Researcher: This site poses a problem of mixed chemistry: a helical binder has to cover greasy side chains on a set of strands while satisfying the polar backbone groups beside them. The target is a TonB C-terminal domain-containing protein from Pseudomonadota, possibly just one domain of it, and the design is a 79-residue minibinder.

Target sequence: MPSSDAAYLNNPKPAYPAISKRMGEQGKVVLRVLISADGLPQKVEISQSSGFDRLDRQAQEAVMRWRFVPGKRNGIPESMWNLVPVNFVLE

Starting binder: SPEEAERERLQLEFVRLFWEIMDAHHAGAPIADVLKIYQKFRGVAEKLGLSDEFVHQVMAGNNAELDRRLDAALREAQQ

Backbone model:
């Protein structure tokens, strides 16, 4: 595996929905992600809603396409639930 | 179980510190101040057994520029 720079190249920031930008919707989403032993997201659930369904769904869709380094127990990769925060803030 | 409760507590702390980083950055705090929070955040990630790569994936997935700046600042502070 290359350096830490390579680790985030395939994890694009969730797109800000155009309707949400127009309406000024912002928020913090916490996702509960089941990450396989191979680093693939198997399930992405809302643990804490942003208060806006559009932002929540966008975060879920984006994170389903992310790649992760799997969690380890006693040095062995295994499937684990992890919290993944996603911040929607307008400039 | 006590182990599960501790892991849950640490995961909530991980998220809380992540929000502190994002909020401080948004408020325009100097990178040195954000770095102090980031160091605590990295410490919690270590207790959870999260790799540096996972931490970068979460950081960069939200703000790649901030991730690069904090990583560089951390490396400089450790020299």
């Amino acid at each position: 595996m290359p350096s830490s720079d390579a680790a985030y190249l395939n994890n694009p920031k969730p797109a800000y929905p155009a309707i949400s930008k127009r309406m000024g919707e912002q928020g913090k989403v916490v996702l509960r992600v089941l990450i396989s032993a191979d680093g693939l997201p198997q399930k992405v659930e809302i643990s804490q809603s942003s208060g806006f369904d559009r932002l929540d769904r966008q975060a879920q869709e984006a994170v389903m396409r992310w790649r992760f380094v799997p969690g380890k127990r006693n040095g062995i990769p295994e499937s684990m639930w992890n919290l993944v925060p996603v911040n929607f803030v307008l400039e | 179980s006590p182990e599960e409760a501790e892991r849950e507590r640490l995961q909530l702390e991980f998220v809380r510190l992540f929000w502190e980083i994002m909020d401080a950055h948004h408020a325009g705090a100097p990178i040195a101040d954000v770095l102090k929070i980031y160091q605590k955040f990295r410490g919690v990630a270590e207790k959870l057994g999260l790799s540096d790569e996972f931490v970068h994936q979460v950081m960069a997935g939200n703000n790649a520029e901030l991730d690069r700046r904090l990583d560089a600042a951390l490396r400089e502070a450790q020299q």

Modeller: The structures and outcomes here are computed predictions, plausible but unverified by measurement. Binder helix 1 lies along the target strand running from Trp81 to Asn87, while helix 3 reaches target Phe68 and Val69. Each mutant changes the binder and is compared with the reference, the best design so far.

Researcher: Where does Gln11Leu with Phe54Tyr stand against the starting design in predicted binding?

Modeller: Ahead, so it becomes the reference. On helix 1, Leu11 still rests against target Leu83 but gives up glutamine's hydrogen bond to the target Trp81 backbone. On helix 3, Tyr54 keeps phenylalanine's contacts with target Ile35, Phe68 and Asn82. Binder Arg7 gains a hydrogen bond to that asparagine. Neither change can be credited alone.

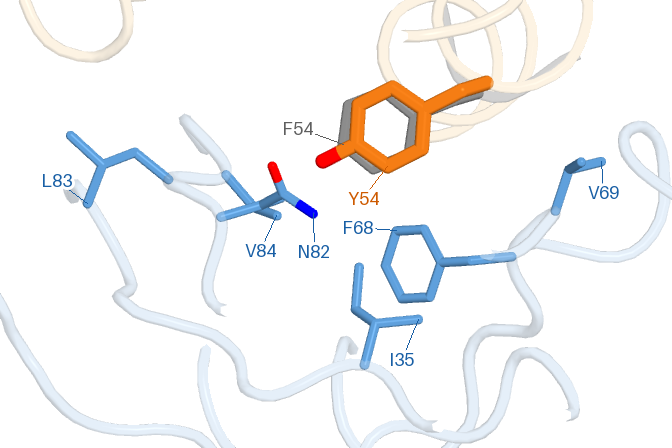
Phe54Tyr near target Ile35, Phe68 and Asn82, with the old side chain gray, the new one orange and target residues blue. Each close-up shows one of several predicted models, with close polar atoms joined by dashes; the text counts only contacts that most of the models share.

Researcher: With Arg7Phe and Ala60Leu, would the modelled complex be more or less stable?

Modeller: Much less stable. Arg7, on helix 1, hydrogen-bonds to target Trp81 and Asn82; a phenyl ring cannot, and finds no lasting contact. On helix 3, Leu60 meets target Ala7 where alanine met Tyr8, and binder Gln57 loses that tyrosine too.

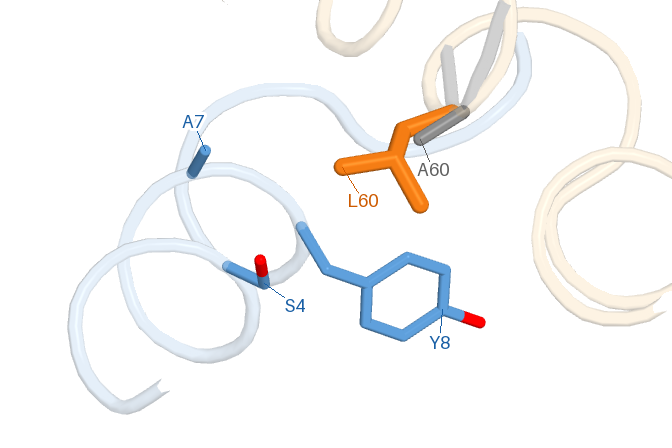
Ala60Leu beside target Ser4, Ala7 and Tyr8.

Researcher: Do Phe14Trp, Leu48Ile and Asp52Ser leave predicted binding better or worse?

Modeller: Better, and all three carry forward. Position 14, on helix 1, only grazes target Leu83 and Pro85 with either ring. Positions 48 and 52, on helices 2 and 3, have no persistent target contact. Binder Tyr54 gains a hydrogen bond to the target Leu83 backbone, but the changed residues' own contacts don't explain the gain.

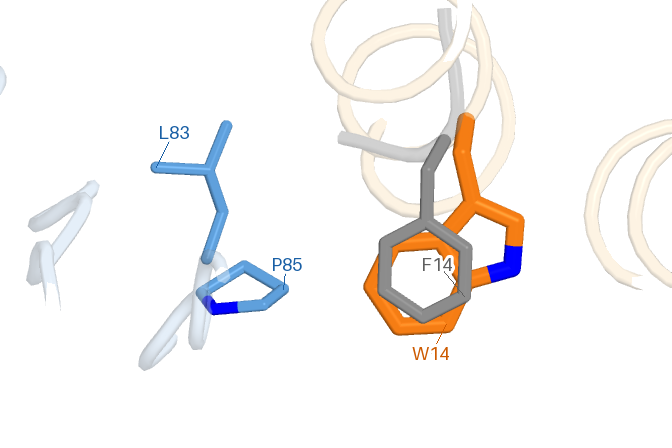
Phe14Trp beside target Leu83 and Pro85.

Researcher: Is Val15Met with Asn62Tyr a predicted upgrade?

Modeller: No, a downgrade. Met15, on helix 1, adds target Pro85 to valine's contacts with Val30 and Leu83. Tyr62, on helix 3, bonds to target Asn87 but loses asparagine's hydrogen bonds to the Pro85 and Asn87 backbone. Binder Trp19 and Met22 also lose packing, so the larger residues may unseat their neighbours.

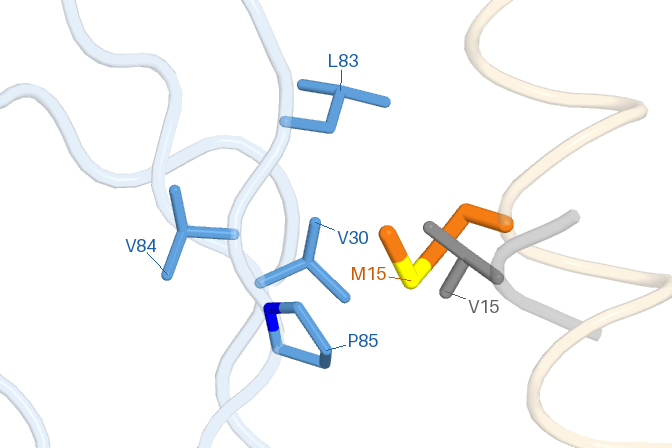
Val15Met beside target Val30, Leu83 and Pro85.

Researcher: Do Val15Tyr and Trp19Met enhance binding in the model?

Modeller: No, it is greatly diminished, and the binder cannot be placed reliably, so the new contacts are unknown. In the reference, Trp19 on helix 1 spreads across target Lys28 to Val30 and Pro85 to Asn87. Losing that flat ring, or crowding valine's spot with tyrosine, could be responsible.

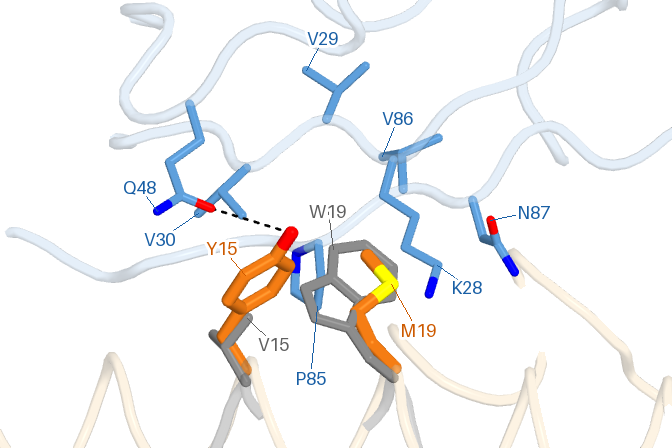
Trp19Met and Val15Tyr with target Lys28, Val30, Pro85 and Asn87.

Researcher: Does Leu11Gln with Ala60Gly do anything to predicted binding?

Modeller: Yes, it strengthens it, giving a new reference. The restored Gln11 keeps contact with target Leu83, adds Asn82, and hydrogen-bonds to the Trp81 and Leu83 backbone, as leucine's side chain cannot. Gly60 brushes target Asn11, where alanine had no stable contact in the outgoing reference. Binder Gln57 gains a backbone hydrogen bond to that asparagine, perhaps because glycine permits a closer approach. Binder Tyr54 switches its hydrogen bond from target Leu83 to Asn82.

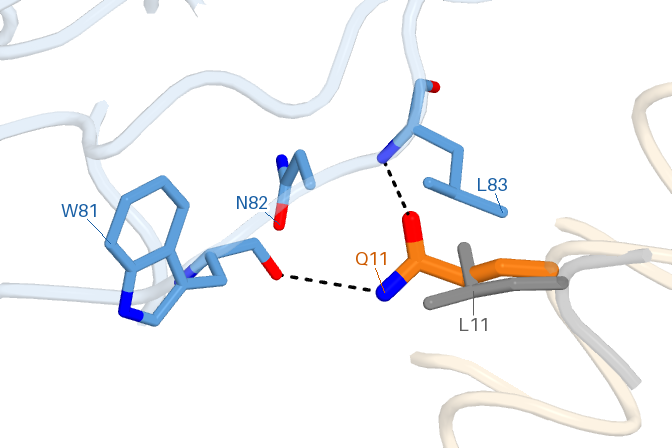
Leu11Gln beside target Trp81, Asn82 and Leu83.

Researcher: Where does the model place Arg7Tyr, Met22Asn and Gln57Asn relative to the reference?

Modeller: Behind it. Tyr7 preserves arginine's hydrogen-bond partners and adds target Met80. Asn57, on helix 3, still bonds to target Asn11 and Val69, and swaps packing on Tyr8 for a backbone bond. However, Asn22, on helix 1, hardly reaches target Asn87, which methionine covered, and binder Tyr54 loses its bond to target Asn82. These losses may outweigh the additions.

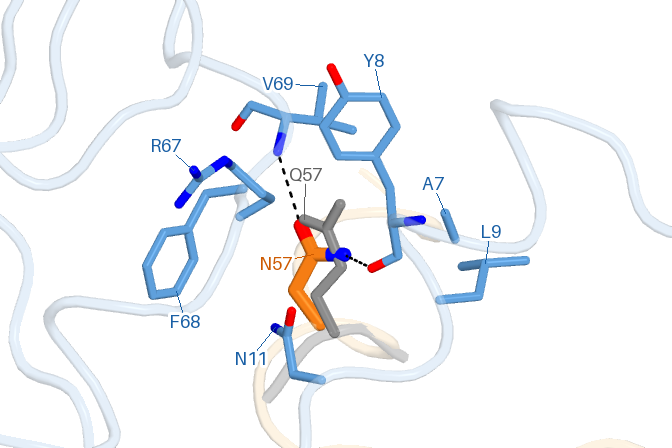
Gln57Asn near target Tyr8, Asn11, Phe68 and Val69.

Researcher: Would Met22Ile and His56Gln make the predicted complex more or less stable?

Modeller: About equally stable, so the reference stays. Isoleucine, also hydrophobic, takes over methionine's packing against target Asn87. Gln56, on helix 3, only skims target Leu9, where histidine had no regular contact.

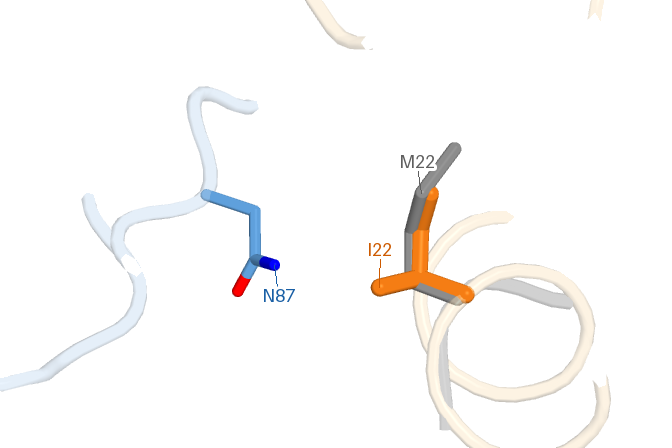
Mutant position Met22Ile beside target Asn87.

Researcher: Is computed binding better or worse with Gln11Glu and Trp19Phe?

Modeller: Neither; it looks about equal. Phe19 retains target Lys28, Val30, Pro85 and Asn87 but misses Val29 and Val86. Glu11, lacking an amide donor, loses glutamine's backbone bonds, and binder Arg7 loses its bonds too. Binder Trp14 settles onto target Pro85 and binder Tyr54 bonds to the target Leu83 backbone, which may compensate.

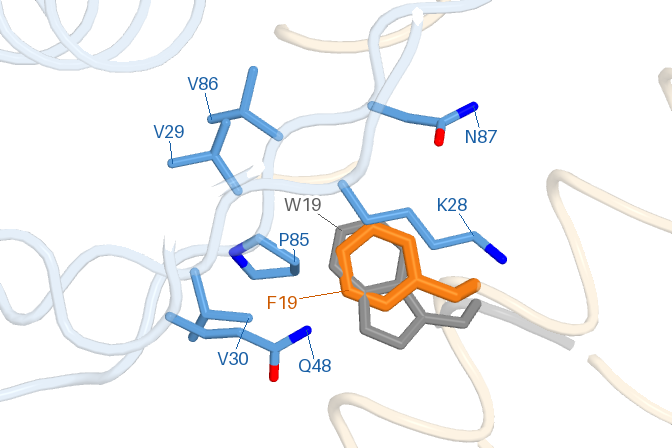
Trp19Phe near target Lys28, Val30, Pro85 and Asn87.

Researcher: Would you expect Leu12Arg with Gly61Asn to be an upgrade for binding?

Modeller: No, a large downgrade. On helix 1, Arg12 gives up leucine's hydrophobic packing on target Leu83. On helix 3, Gly61 lies lightly against the target's Asn11 to Pro14 loop and Trp66, while asparagine presses on Asn11 and Trp66. Binder Trp19, Met22 and Tyr54 all lose packing, suggesting the new side chain may prop the surfaces apart.

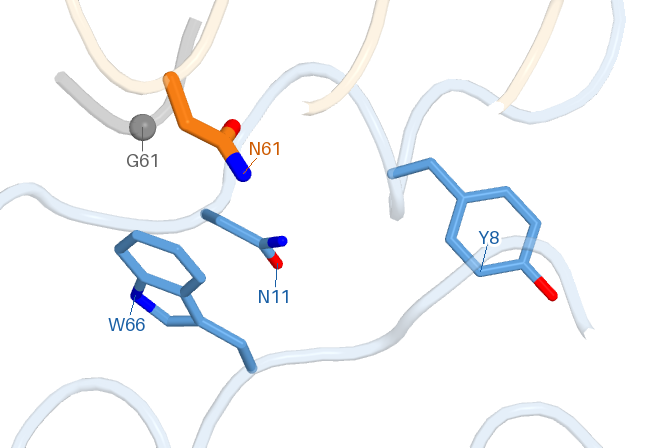
Gly61Asn beside target Tyr8, Asn11 and Trp66.

Researcher: Is modelled binding enhanced by Trp19Phe, Gly61Pro and Asp67Tyr?

Modeller: No, diminished. Phe19 covers the same reduced patch as before. Tyr67, on helix 4, grazes target Ser4, where aspartate had no firm contact. Pro61 meets target Asn11 and Pro12, while neighbouring binder Asn62 loses its bonds to the target Pro85 and Asn87 backbone. Proline can distort a helix, making it a plausible cause.

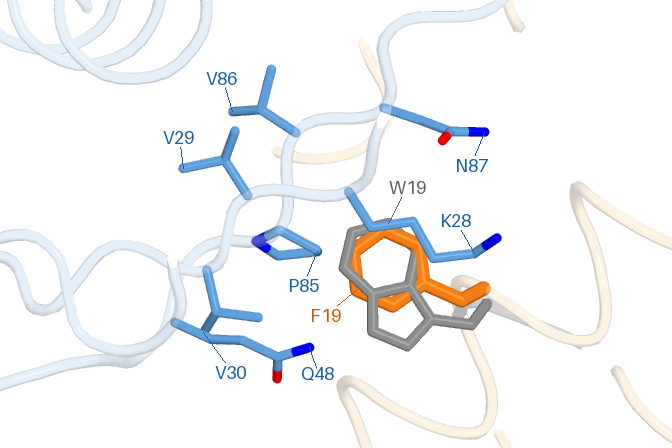
Trp19Phe with target Lys28, Val29, Val30 and Pro85.

Researcher: Do Arg7Val and Tyr54Val affect predicted binding at all?

Modeller: Yes, they weaken it sharply. Val7 loses arginine's bonds to target Trp81 and Asn82. Val54 merely brushes target Val69, abandoning Phe68 and Asn82, and binder Gln11 and Gln57 each lose a hydrogen bond. Valine is probably too short to bridge these gaps.

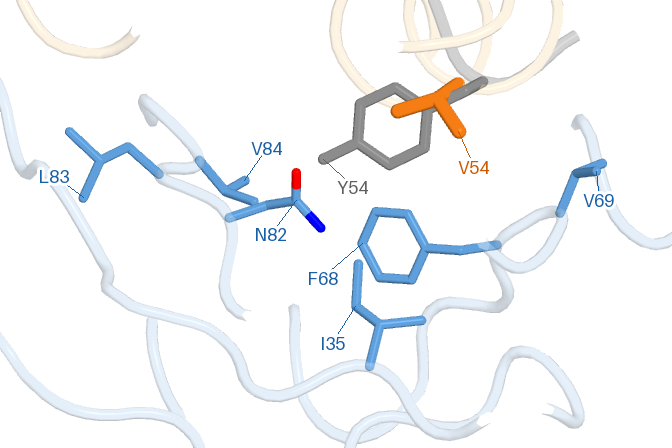
Tyr54Val near target Phe68, Val69 and Asn82.

Researcher: Where do Asp23Glu and Leu50Glu stand in predicted binding?

Modeller: Level with the reference. Glu23, on helix 1, keeps the negative charge and the salt bridge with target Lys28, adding some packing. Glu50, in a loop, hydrogen-bonds to target Asn82, which leucine scarcely reached. Binder Gln11 loses its bond to target Trp81, possibly offsetting those additions.

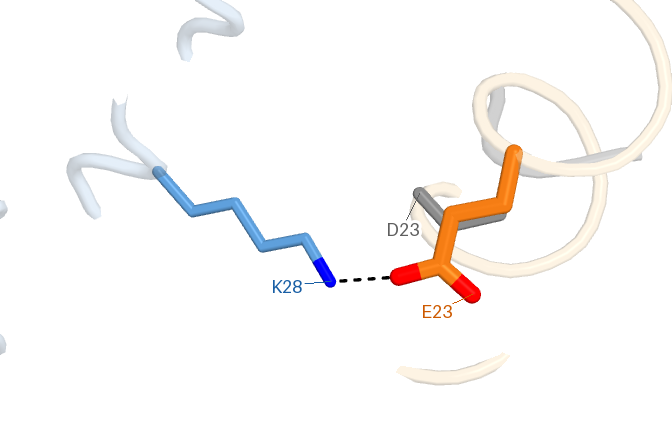
Asp23Glu beside target Lys28.

Researcher: If Tyr54Arg and Gly61Leu went in, would the computed complex be more or less stable?

Modeller: Far less stable. Arg54 bonds to target Asn82 and the Val69 backbone but loses the ring's packing on Phe68 and Asn82. Leu61 leans on target Trp66, without glycine's light contact along the loop. Binder Gln57 loses its bond to target Asn11, again consistent with crowding.

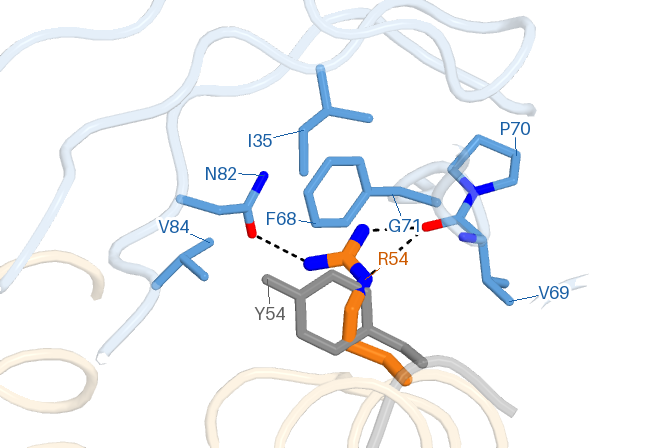
Tyr54Arg near target Phe68, Val69 and Asn82.

Researcher: Tell me whether Arg7Ile, Phe18Val and Asp67Thr leave expected binding better or worse.

Modeller: Worse. Ile7 cannot replace arginine's hydrogen bonds and makes no sustained contact. Val18, on helix 1, still meets target Pro85, with a smaller surface than phenylalanine. Thr67 reaches target Leu9, and binder Glu8 gains a salt bridge with target Arg32. Those apparently don't compensate, and binder Gln11 also loses its bond to target Trp81.

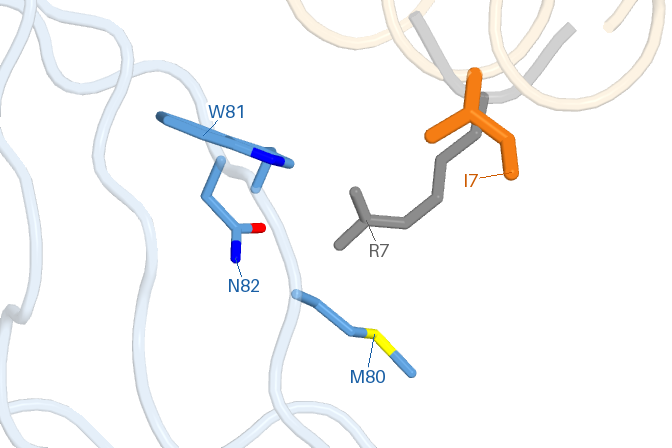
Arg7Ile beside target Met80, Trp81 and Asn82.

Researcher: Does the model count Phe18Asn with Asp67Ala as an upgrade?

Modeller: No, a downgrade. Asn18 still touches target Pro85, but a small amide is probably a poorer partner for proline than an aromatic face. Binder Met22 also slips off target Asn87. Position 67 has no steady hold on the target either way, though an indirect effect remains possible.

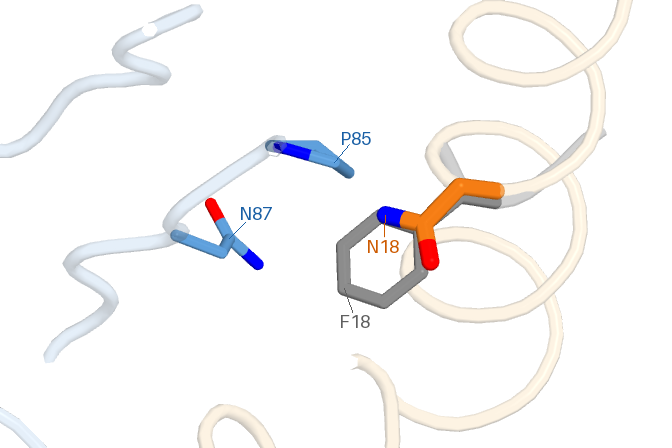
Phe18Asn beside target Pro85 and Asn87.

Researcher: Is predicted binding enhanced by Trp19Phe with Tyr54Phe?

Modeller: No, essentially unaltered. Phe19 again misses target Val29 and Val86, and binder Gln11 loses its bond to target Trp81. Phe54 keeps the packing on target Phe68 and Asn82 without tyrosine's hydrogen bond, suggesting that the ring matters more than the hydroxyl.

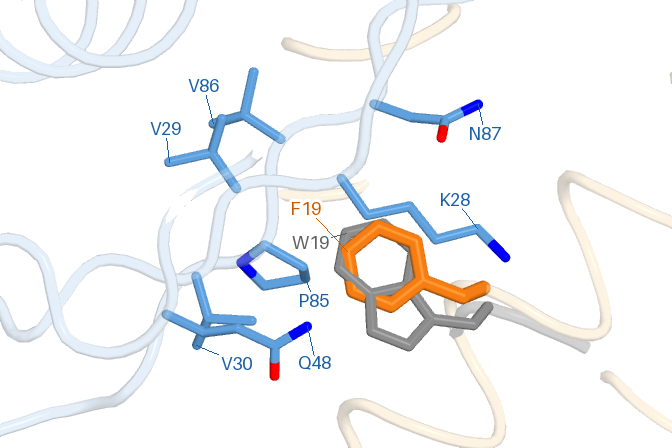
Trp19Phe near target Val29, Val30, Pro85 and Val86.

Researcher: Do Trp19Phe, Gly43Ala and Asp71Glu do anything to modelled binding?

Modeller: Not really, the combination is neutral. Positions 43 and 71, on helices 2 and 4, make no lasting target contact before or after. That makes this the clearest look at Phe19, whose smaller ring seems to cover enough of the patch around target Val30 and Pro85.

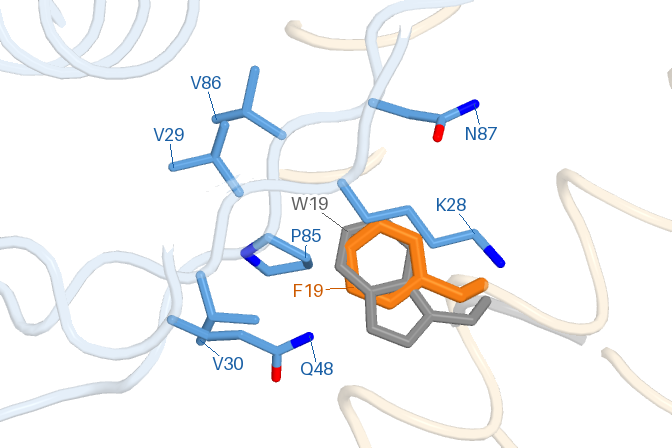
Trp19Phe alongside target Lys28, Val30, Pro85 and Asn87.

Researcher: Where does Gln11Leu with Tyr54Arg stand against the reference in predicted binding?

Modeller: Behind it. Leu11 keeps target Leu83 but loses glutamine's backbone bonds. Arg54 touches target Phe68 and bonds to the Val69 backbone, yet leaves Asn82. The drop is smaller than when Arg54 accompanied Leu61, which hints that bulk at 61 has its own cost.

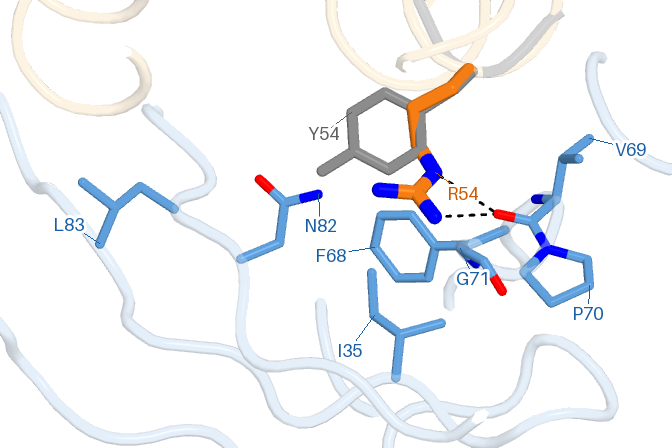
Tyr54Arg with target Phe68, Val69, Asn82 and Leu83.

Researcher: Which design comes out best overall?

Modeller: The reference established by Leu11Gln and Ala60Gly. It differs from the start by Phe14Trp, Leu48Ile, Asp52Ser, Phe54Tyr and Ala60Gly. Its modelled interface is confident, and it is predicted to bind far better than the starting design.

Final binder: SPEEAERERLQLEWVRLFWEIMDAHHAGAPIADVLKIYQKFRGVAEKIGLSSEYVHQVMGGNNAELDRRLDAALREAQQ

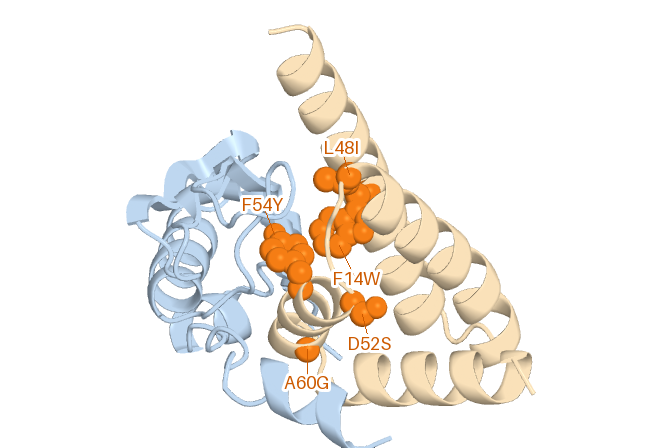
The whole final complex, with the target pale blue, the binder pale orange and side chains that differ from the start as orange spheres.

Researcher: What does this target want from a binder?

Modeller: The predictions favor aromatic rings over its strands: tryptophan or phenylalanine at binder position 19, tyrosine or phenylalanine at 54, and probably phenylalanine at 18. Around them they favor compact valine at 15, hydrophobic residues at 12 and 22, and an acid at 23 facing target Lys28.

They also favor binder Arg7, Gln11, Gln57 and Asn62 for hydrogen bonds to the target backbone, although one mutant loses those at 7 and 11 without a net penalty. Glycine is favored at binder positions 60 and 61, where helix 3 passes close to the target.

The things to avoid are bulk at 15, 60, 61 or 62, replacing the rings with nonaromatic residues, and a purely hydrophobic side chain at 7. Since every mutant combines changes, these preferences are inferences from the predicted pattern.